# Substitutions in a minibinder against SixA

The target is the phosphohistidine phosphatase SixA from Nitrospirota.

Target sequence: MNCLLLRHGIAVSSEEWNGSERERPLTNEGITKTGQVAAGLKRIGMKPTHILCSPLIRTQQTAEITKETLQIKATIQLCPELVYDQSPILLFSILQGLPQDAVVMCVGHEPHLGQTAALMIFGKNSSGLAVKKAGACHISFEGNVGIGRGQLEWWMAPAQLRALH

Starting binder sequence: MSEEEYEELEQELYKYIEIVRRNPDNLEEWKKLIEIGEELAEESGNEWFEEVVRKAEKVYEKLEKKQ

Predicted complex (target, then binder):
């Protein structure tokens, strides 16, 4: 299995947003830069077969931009297990139900994505991993997903991914 | 515990997480999840298993009070 962990793009600041946290959207800059990140992902040949997405609006917008740019045929599956305060263990249960040859794009938040990556690679919590807004990493597994059985293929800041497009 | 036995228990945890997700009112399934999670937490010292157990115990207690 291959996991592409992608953090939502630049959102309206929580101090400026008057609506619910669930509905807090990407900025215009966030939309543009997310499209450039997605073009970079396309350039390096990422071909997701599945899309899991946190139900928050900013993560859905990020998934939609990326799906369109990469021409992914899979539907966006809303996944509450990708919300920022969820245990990473719950995501492993979801991933276990997918085909072993899947390339799964997971669109989420910090601190959840960093915690998930640490659990996949090291089998334990680590404070040294954090995904920047519209940043991504690729972790591969031989066979089933499992704690500490992931291999880090790459980890890129959004500026690095945009430079590839 | 052998590496293989640990991995089997880990896979059983993921299976029971899915079972309770689909059957949220079944006390016995939640109890089984808690037992598996407690064993994994003990064997690994991994705080994420402890968190799964803690959250499952809260659900179990609420369901137990309704029955």
């Amino acid at each position: 299995m291959n996991c592409l962990l992608l953090r939502h793009g630049i959102a309206v600041s929580s101090e400026e947003w008057n609506g619910s946290e669930r509905e807090r959207p990407l900025t215009n800059e966030g939309i543009t830069k997310t499209g450039q990140v997605a073009a970079g992902l396309k350039r390096i040949g990422m071909k997701p077969t599945h899309i899991l997405c946190s139900p928050l609006i900013r993560t859905q917008q990020t998934a939609e931009i990326t799906k369109e740019t990469l021409q992914i045929k899979a539907t966006i599956q809303l996944c509450p297990e990708l919300v920022y305060d969820q245990s990473p263990i719950l995501l492993f249960s979801i991933l276990q139900g997918l085909p072993q040859d899947a390339v799964v794009m997971c669109v989420g938040h910090e601190p959840h994505l960093g915690q998930t990556a640490a659990l996949m690679i090291f089998g334990k919590n680590s404070s040294g991993l954090a995904v920047k807004k519209a940043g991504a990493c690729h972790i591969s597994f031989e066979g089933n997903v499992g704690i500490g059985r992931g291999q880090l293929e790459w980890w890129m800041a959004p500026a690095q991914l945009r430079a590839l497009h | 515990m052998s590496e293989e036995e640990y991995e089997e228990l880990e896979q059983e945890l993921y299976k029971y997480i899915e079972i309770v997700r689909r059957n949220p009112d079944n006390l016995e399934e939640w109890k089984k999840l808690i037992e598996i999670g407690e064993e994994l937490a003990e064997e690994s010292g991994n705080e994420w298993f402890e968190e799964v157990v803690r959250k499952a115990e809260k659900v179990y207690e609420k369901l137990e009070k309704k029955q």

All structures and effects here come from comparing computed predictions of the complex, not from measurement.

## Candidate 1: Q11Y, N46E and W48M

For this variant, predicted affinity falls relative to the starting design. Originally, binder Q11 hydrogen-bonds to target Q96, binder N46 bonds to the backbone of target G123, and binder W48 covers target P88, I89, Q115 and L119. The variant cannot be docked reliably, and no single substitution can be blamed.

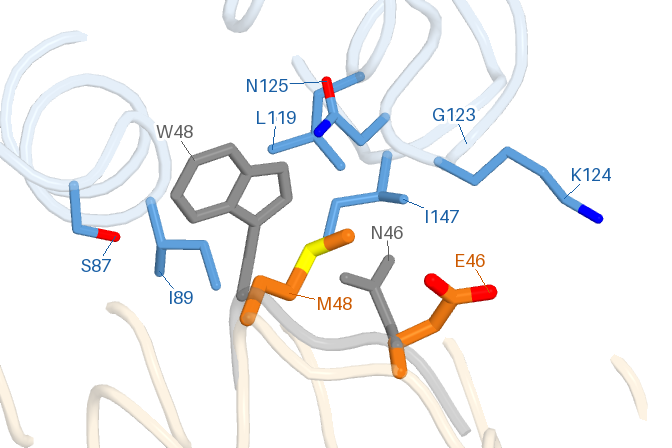
W48M and N46E near target I89, L119 and G123, with old side chains gray, new ones orange and target residues blue. These views use one predicted model apiece and draw its polar contacts as dashes; the text counts only contacts that most of the models share.

## Candidate 2: E18D and F49Y

If E18D and F49Y are applied, binding is expected to go down. Binder E18 only grazes target S93 and I94, whereas binder F49 rests against target I89 and I147. An added hydroxyl may suit these nonpolar neighbors poorly, but the variant's placement is uncertain and E18D could contribute.

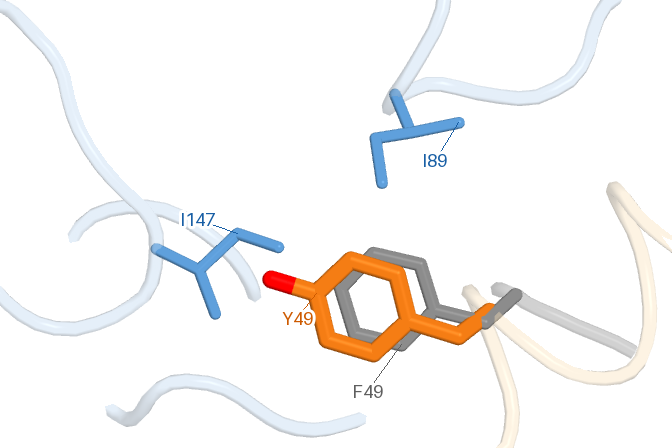
F49Y beside target I89 and I147.

## Candidate 3: Y14L

With Y14L in place, the target is predicted to be engaged less well than by the starting design. Y14, on binder helix 1, lies across target F92, S93 and Q96. Leucine yields no dependable pose, suggesting that this version of the interface relies on the broad aromatic ring.

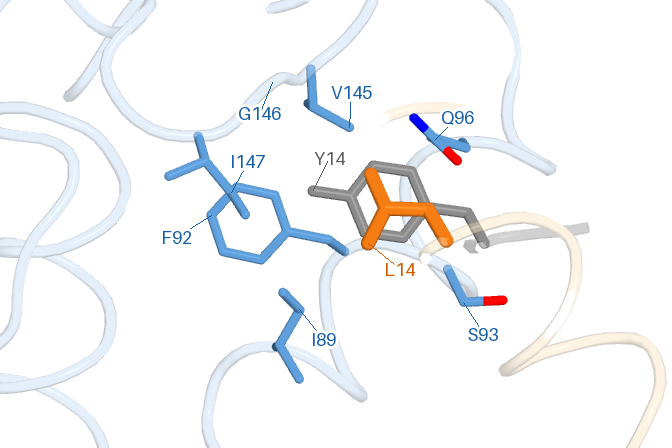
Y14L facing target F92, S93 and Q96.

## Candidate 4: Q11N and K15R

This variant is predicted to bind the target better. Binder N11 keeps the hydrogen bond to target Q96 and adds one to R149, while binder position 15 makes no lasting contact in either form. Binder Y14 gains contact with target I89, and binder E7 loses its salt bridge to target R149. The contacts point toward Q11N, although its effect is not isolated. Both substitutions are carried forward.

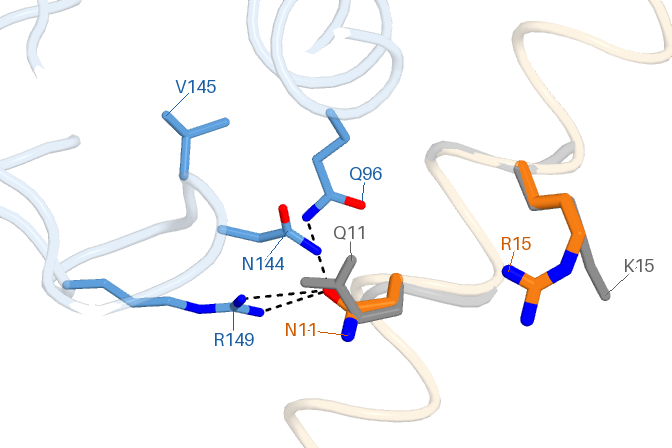
Q11N and K15R, with target Q96, N144 and R149.

## Candidate 5: E10R

With E10R in place, modelled binding is far weaker than for the best design so far. E10, on binder helix 1, touches target I147, hydrogen-bonds to its backbone and forms a salt bridge with target R149. Arginine reverses the charge and cannot accept hydrogen bonds as a carboxylate does, which may explain why no convincing complex emerges.

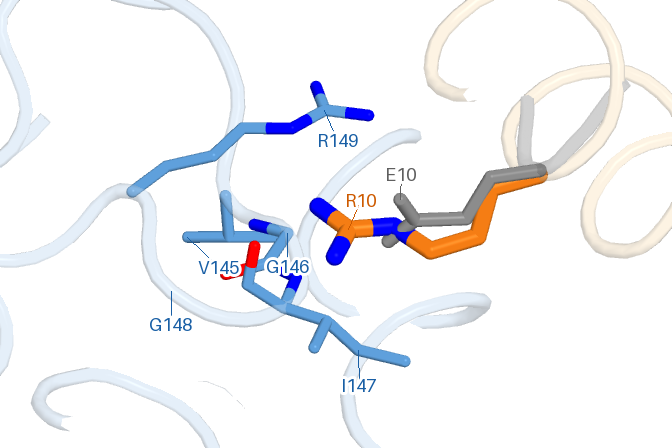
E10R laid onto the earlier pose, near target I147 and R149.

## Candidate 6: W48H

For the W48H variant, predicted affinity rises. On binder helix 3, the smaller ring gives up target S87 and Q115, retains P88, I89 and L119, and gains a hydrogen bond to N125. A compact polar residue may fit this partly polar patch better than tryptophan. W48H is kept.

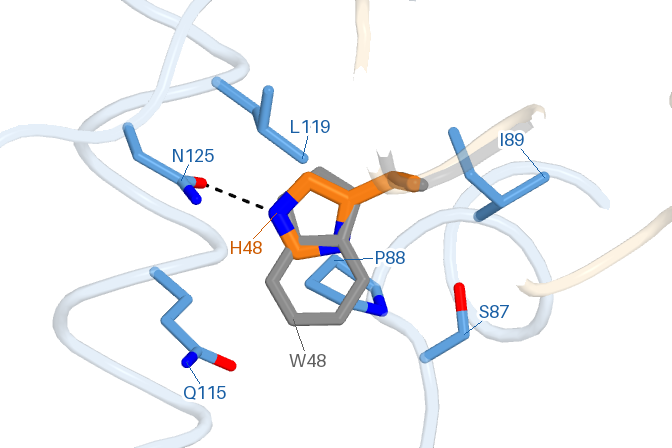
W48H among target P88, I89, L119 and N125.

## Candidate 7: E7F, N11Q and N46L

If these substitutions are applied, binding is expected to go up. Binder F7 keeps contact with target R149 and adds G146. The restored binder Q11 hydrogen-bonds to target Q96, N144 and the V145 backbone. In the binder loop, L46 trades a bond to the target G123 backbone for nonpolar contact with target L119 and I147.

Together, these gains appear to outweigh the loss of binder E10's salt bridge to target R149 and binder E47's hydrogen bond to target N125. All three substitutions are retained.

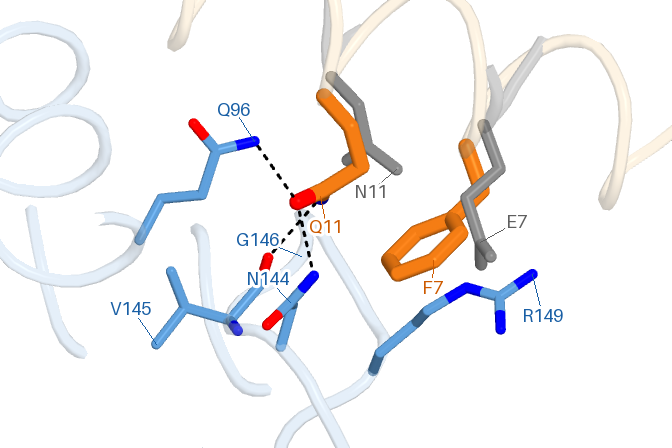
N11Q and E7F near target Q96, N144, G146 and R149.

## Candidate 8: E10T and V52I

With E10T and V52I in place, predicted engagement is far poorer than for the best design so far. Threonine may be too short to reproduce binder E10's bond to the target I147 backbone, and isoleucine adds bulk where binder V52 meets target I89. No reliable pose is available to distinguish these explanations.

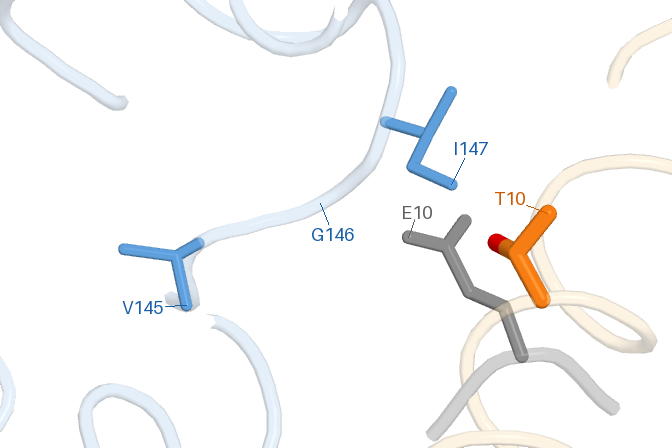
E10T beside target V145, G146 and I147.

## Candidate 9: Y14H

With Y14H in place, computed binding is much weaker. Binder Y14 now spans target I89, F92, S93 and Q96. The smaller, more polar histidine may cover this surface inadequately in the present background, though the variant's position is too uncertain to confirm that.

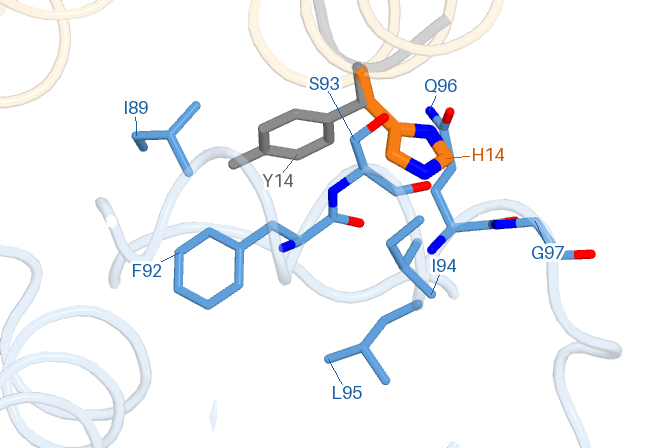
Y14H superimposed on the earlier pose, near target I89, F92, S93 and Q96.

## Candidate 10: E10K

For the E10K variant, predicted affinity falls sharply, and no trustworthy pose remains. Binder E10 already lacks its salt bridge at this stage, but still lies against target G146 and I147 and bonds to the I147 backbone. Its value therefore seems to extend beyond ion pairing, probably to accepting a hydrogen bond, which the lysine side chain cannot do.

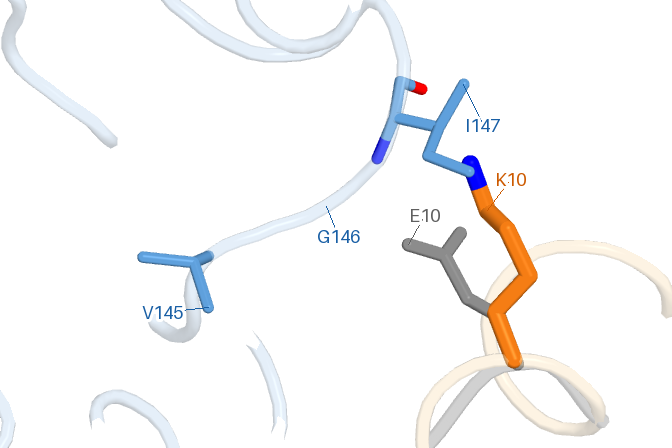
E10K laid onto the earlier pose, beside target G146 and I147.

## Candidate 11: Y6F and H48E

If Y6F and H48E are applied, binding is predicted to improve. Binder position 6 loses its marginal contact with target I147. Binder E48 stays against target I89 and L119 but lacks histidine's contact with P88 and hydrogen bond to N125. These contacts do not explain the gain. Both substitutions are carried forward.

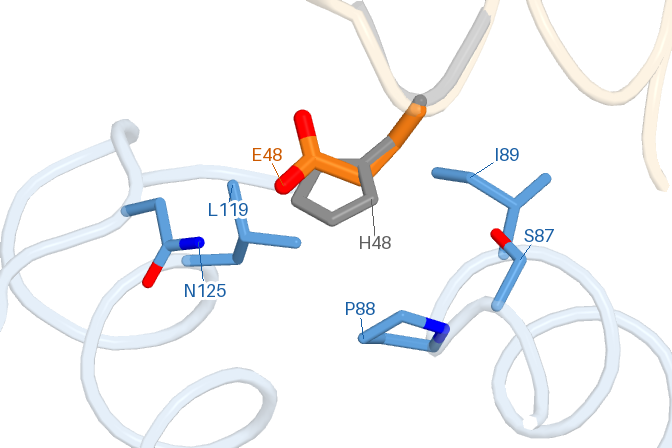
H48E near target P88, I89, L119 and N125.

## Candidate 12: E51Q

With E51Q in place, the target is predicted to be engaged better. E51, on binder helix 3, has no persistent partner, whereas glutamine settles against target S87. Binder E48 gains a backbone hydrogen bond to target S87 and contact with P88, and binder V52 reaches target L90. Removing a negative charge near target D85 may let the helix sit more snugly. E51Q is kept.

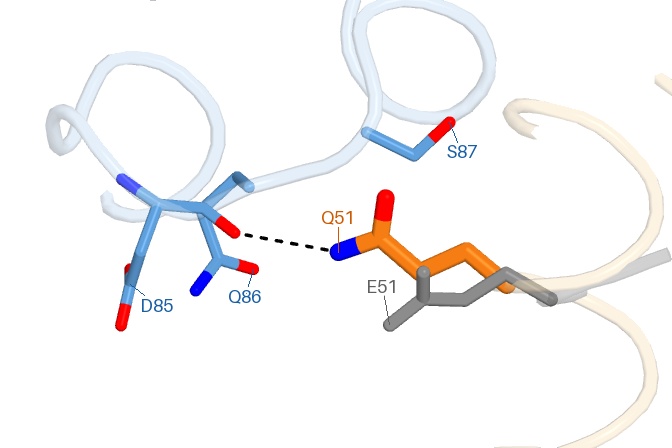
E51Q beside target D85, Q86 and S87.

## Candidate 13: Y14H and I17Y

This variant is expected to bind about as well as the best design so far. Binder H14 loses target I89 but hydrogen-bonds to both the side chain and backbone of S93. Binder Y17 preserves contact with target L90 and S93 and adds a hydrogen bond to E81, while binder K55 reaches target L90. These gains may offset the cost of Y14H, although the background has also changed since candidate 9. Neither substitution is adopted.

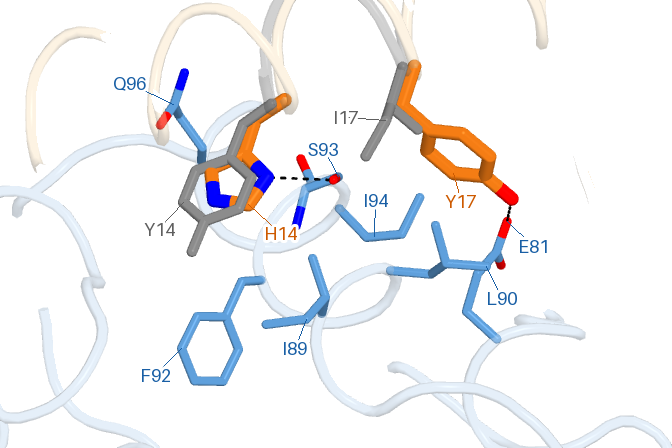
Y14H and I17Y facing target E81, L90, F92 and S93.

## Candidate 14: R21Q, E48F and Q51R

With these substitutions in place, modelled binding is far weaker, and the complex is poorly defined. Binder R21 forms a salt bridge with target E81 and hydrogen bonds to S93 and the L90 backbone; neutral glutamine cannot preserve the ion pair. The bulkier binder F48 and R51 may also crowd target S87 and P88. The individual costs remain unknown.

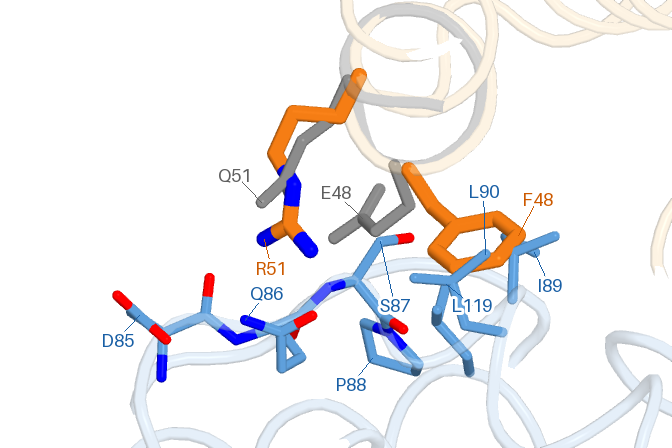
E48F and Q51R laid onto the earlier pose, near target S87, P88 and L119.

## Candidate 15: G37A

For the G37A variant, predicted affinity stays level. Position 37 lies on binder helix 2, where neither residue holds a target contact. Alanine generally favors helices, but brings no evident benefit here, and binder V52 loses contact with target L90. Glycine stays.

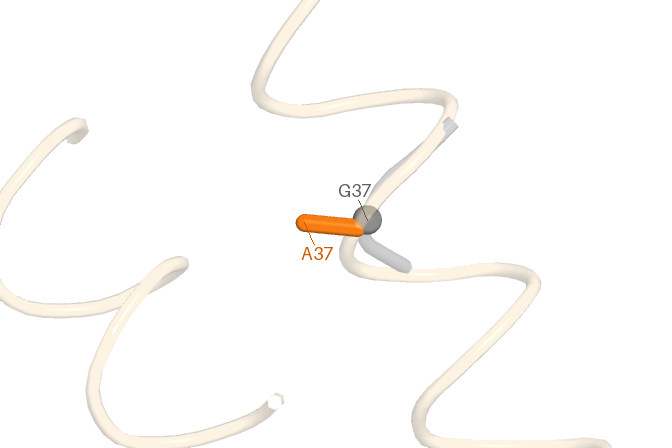
G37A, with no target residue close enough to be drawn.

## Candidate 16: E3K, F7H and Y14L

If these substitutions are applied, binding is expected to stay flat. Binder position 3 loses a faint contact with target R149, and binder H7 keeps R149 but releases G146. Binder L14 retains target F92, S93 and Q96 without I89, while binder Q11 adds packing against target N144. The contrast with candidate 3 suggests that tolerance of leucine depends on the surrounding sequence. None is carried forward.

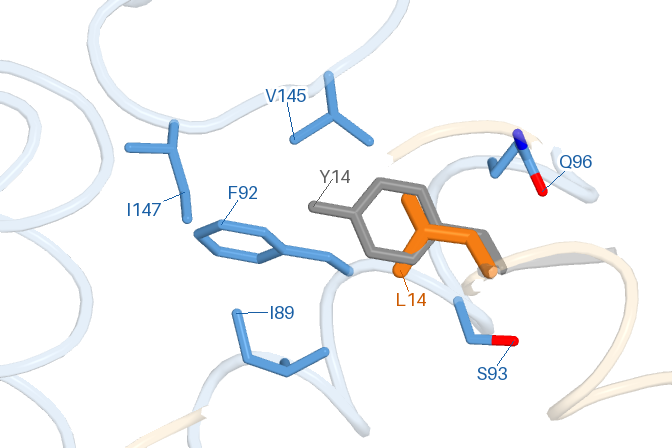
Y14L near target I89, F92, S93 and Q96.

## Candidate 17: I17F and E48T

With I17F and E48T in place, predicted engagement is poorer than for the best design so far. Binder F17 adds target I89 to its contacts with L90 and S93. Binder T48 loses target P88 but adds hydrogen bonds to S87 and the I89 backbone. The contacts offer no clear reason for the decline, and the pair is set aside.

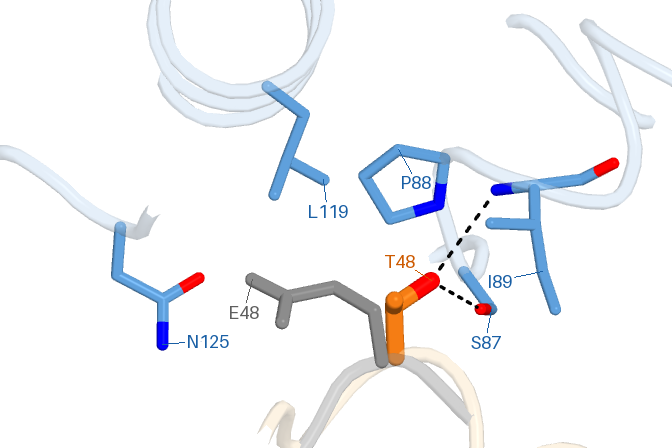
E48T among target S87, P88, I89 and L119.

## Candidate 18: L46Y

The L46Y variant is predicted to bind far less well. Binder L46 nestles against target L119, K124 and I147. Tyrosine reaches target G123 and bonds to the K124 backbone, but leaves I147. Binder E48 and Q51 also lose their hold on target S87, and the former on P88, suggesting that the larger ring displaces the start of helix 3. Leucine stays.

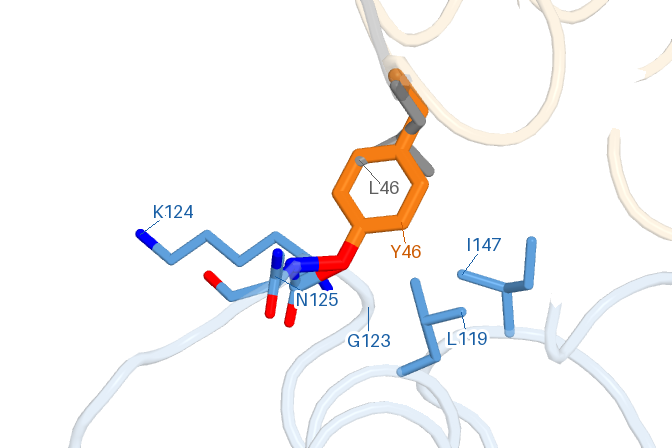
L46Y near target L119, G123, K124 and I147.

## Candidate 19: F49S

With F49S in place, computed binding is far weaker. Binder F49 bridges target I89 and I147, whereas serine scarcely reaches I89. Binder F6 and L13 pick up contacts with these isoleucines, but binder F7 and E10 lose target G146, and binder Q11 loses its backbone bond to target Q96. Removing the ring probably leaves a hydrophobic gap that rearrangement cannot fill. Phenylalanine stays.

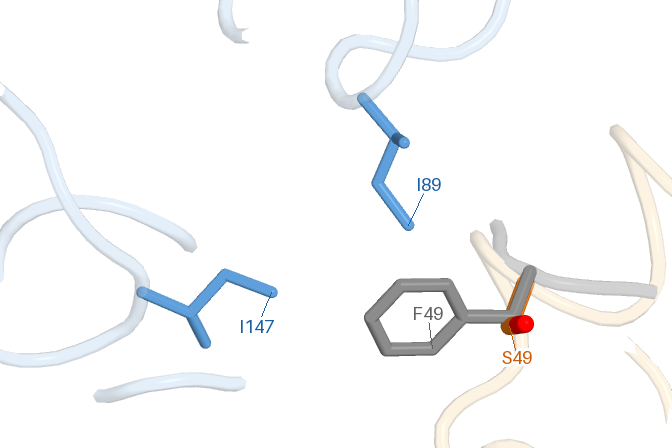
F49S beside target I89 and I147.

## The final design

The best design overall is candidate 12: MSEEEFFELEQELYRYIEIVRRNPDNLEEWKKLIEIGEELAEESGLEEFEQVVRKAEKVYEKLEKKQ

It carries Y6F, E7F, K15R, N46L, W48E and E51Q, with position 11 back at glutamine. Its interface is modelled with confidence, and it is predicted to bind far better than the starting design.

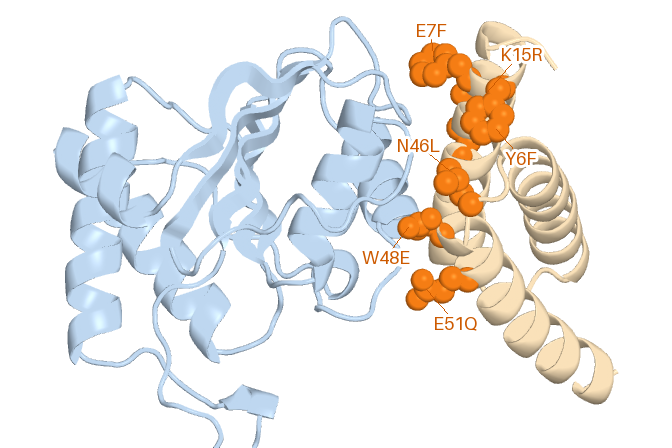
The final complex, with the target pale blue, the binder pale orange and side chains that differ from the start as orange spheres.

## What SixA wants from a binder

The predictions favor a hydrophobic center against target I89, L119 and I147, supplied by phenylalanine at binder position 49 and leucine at 46. Beside it, neutral glutamine is preferred to glutamate at binder position 51, facing target S87. At binder position 48, histidine outperforms tryptophan, and glutamate does better still when introduced with Y6F.

Along helix 1, the favored design uses binder E10 to hydrogen-bond to the target I147 backbone and binder Y14 to cover target I89, F92, S93 and Q96. It also places binder F7 against target G146 and R149, bonds binder Q11 to target Q96 and N144, and pairs binder R21 with target E81, although those positions are never varied alone.

The predictions argue against a positive charge at binder position 10, tyrosine at 46 and serine at 49. Smaller residues at 14 are tolerated only in some backgrounds. An added hydrogen bond does not ensure better predicted binding, particularly when existing nonpolar packing is lost along the way.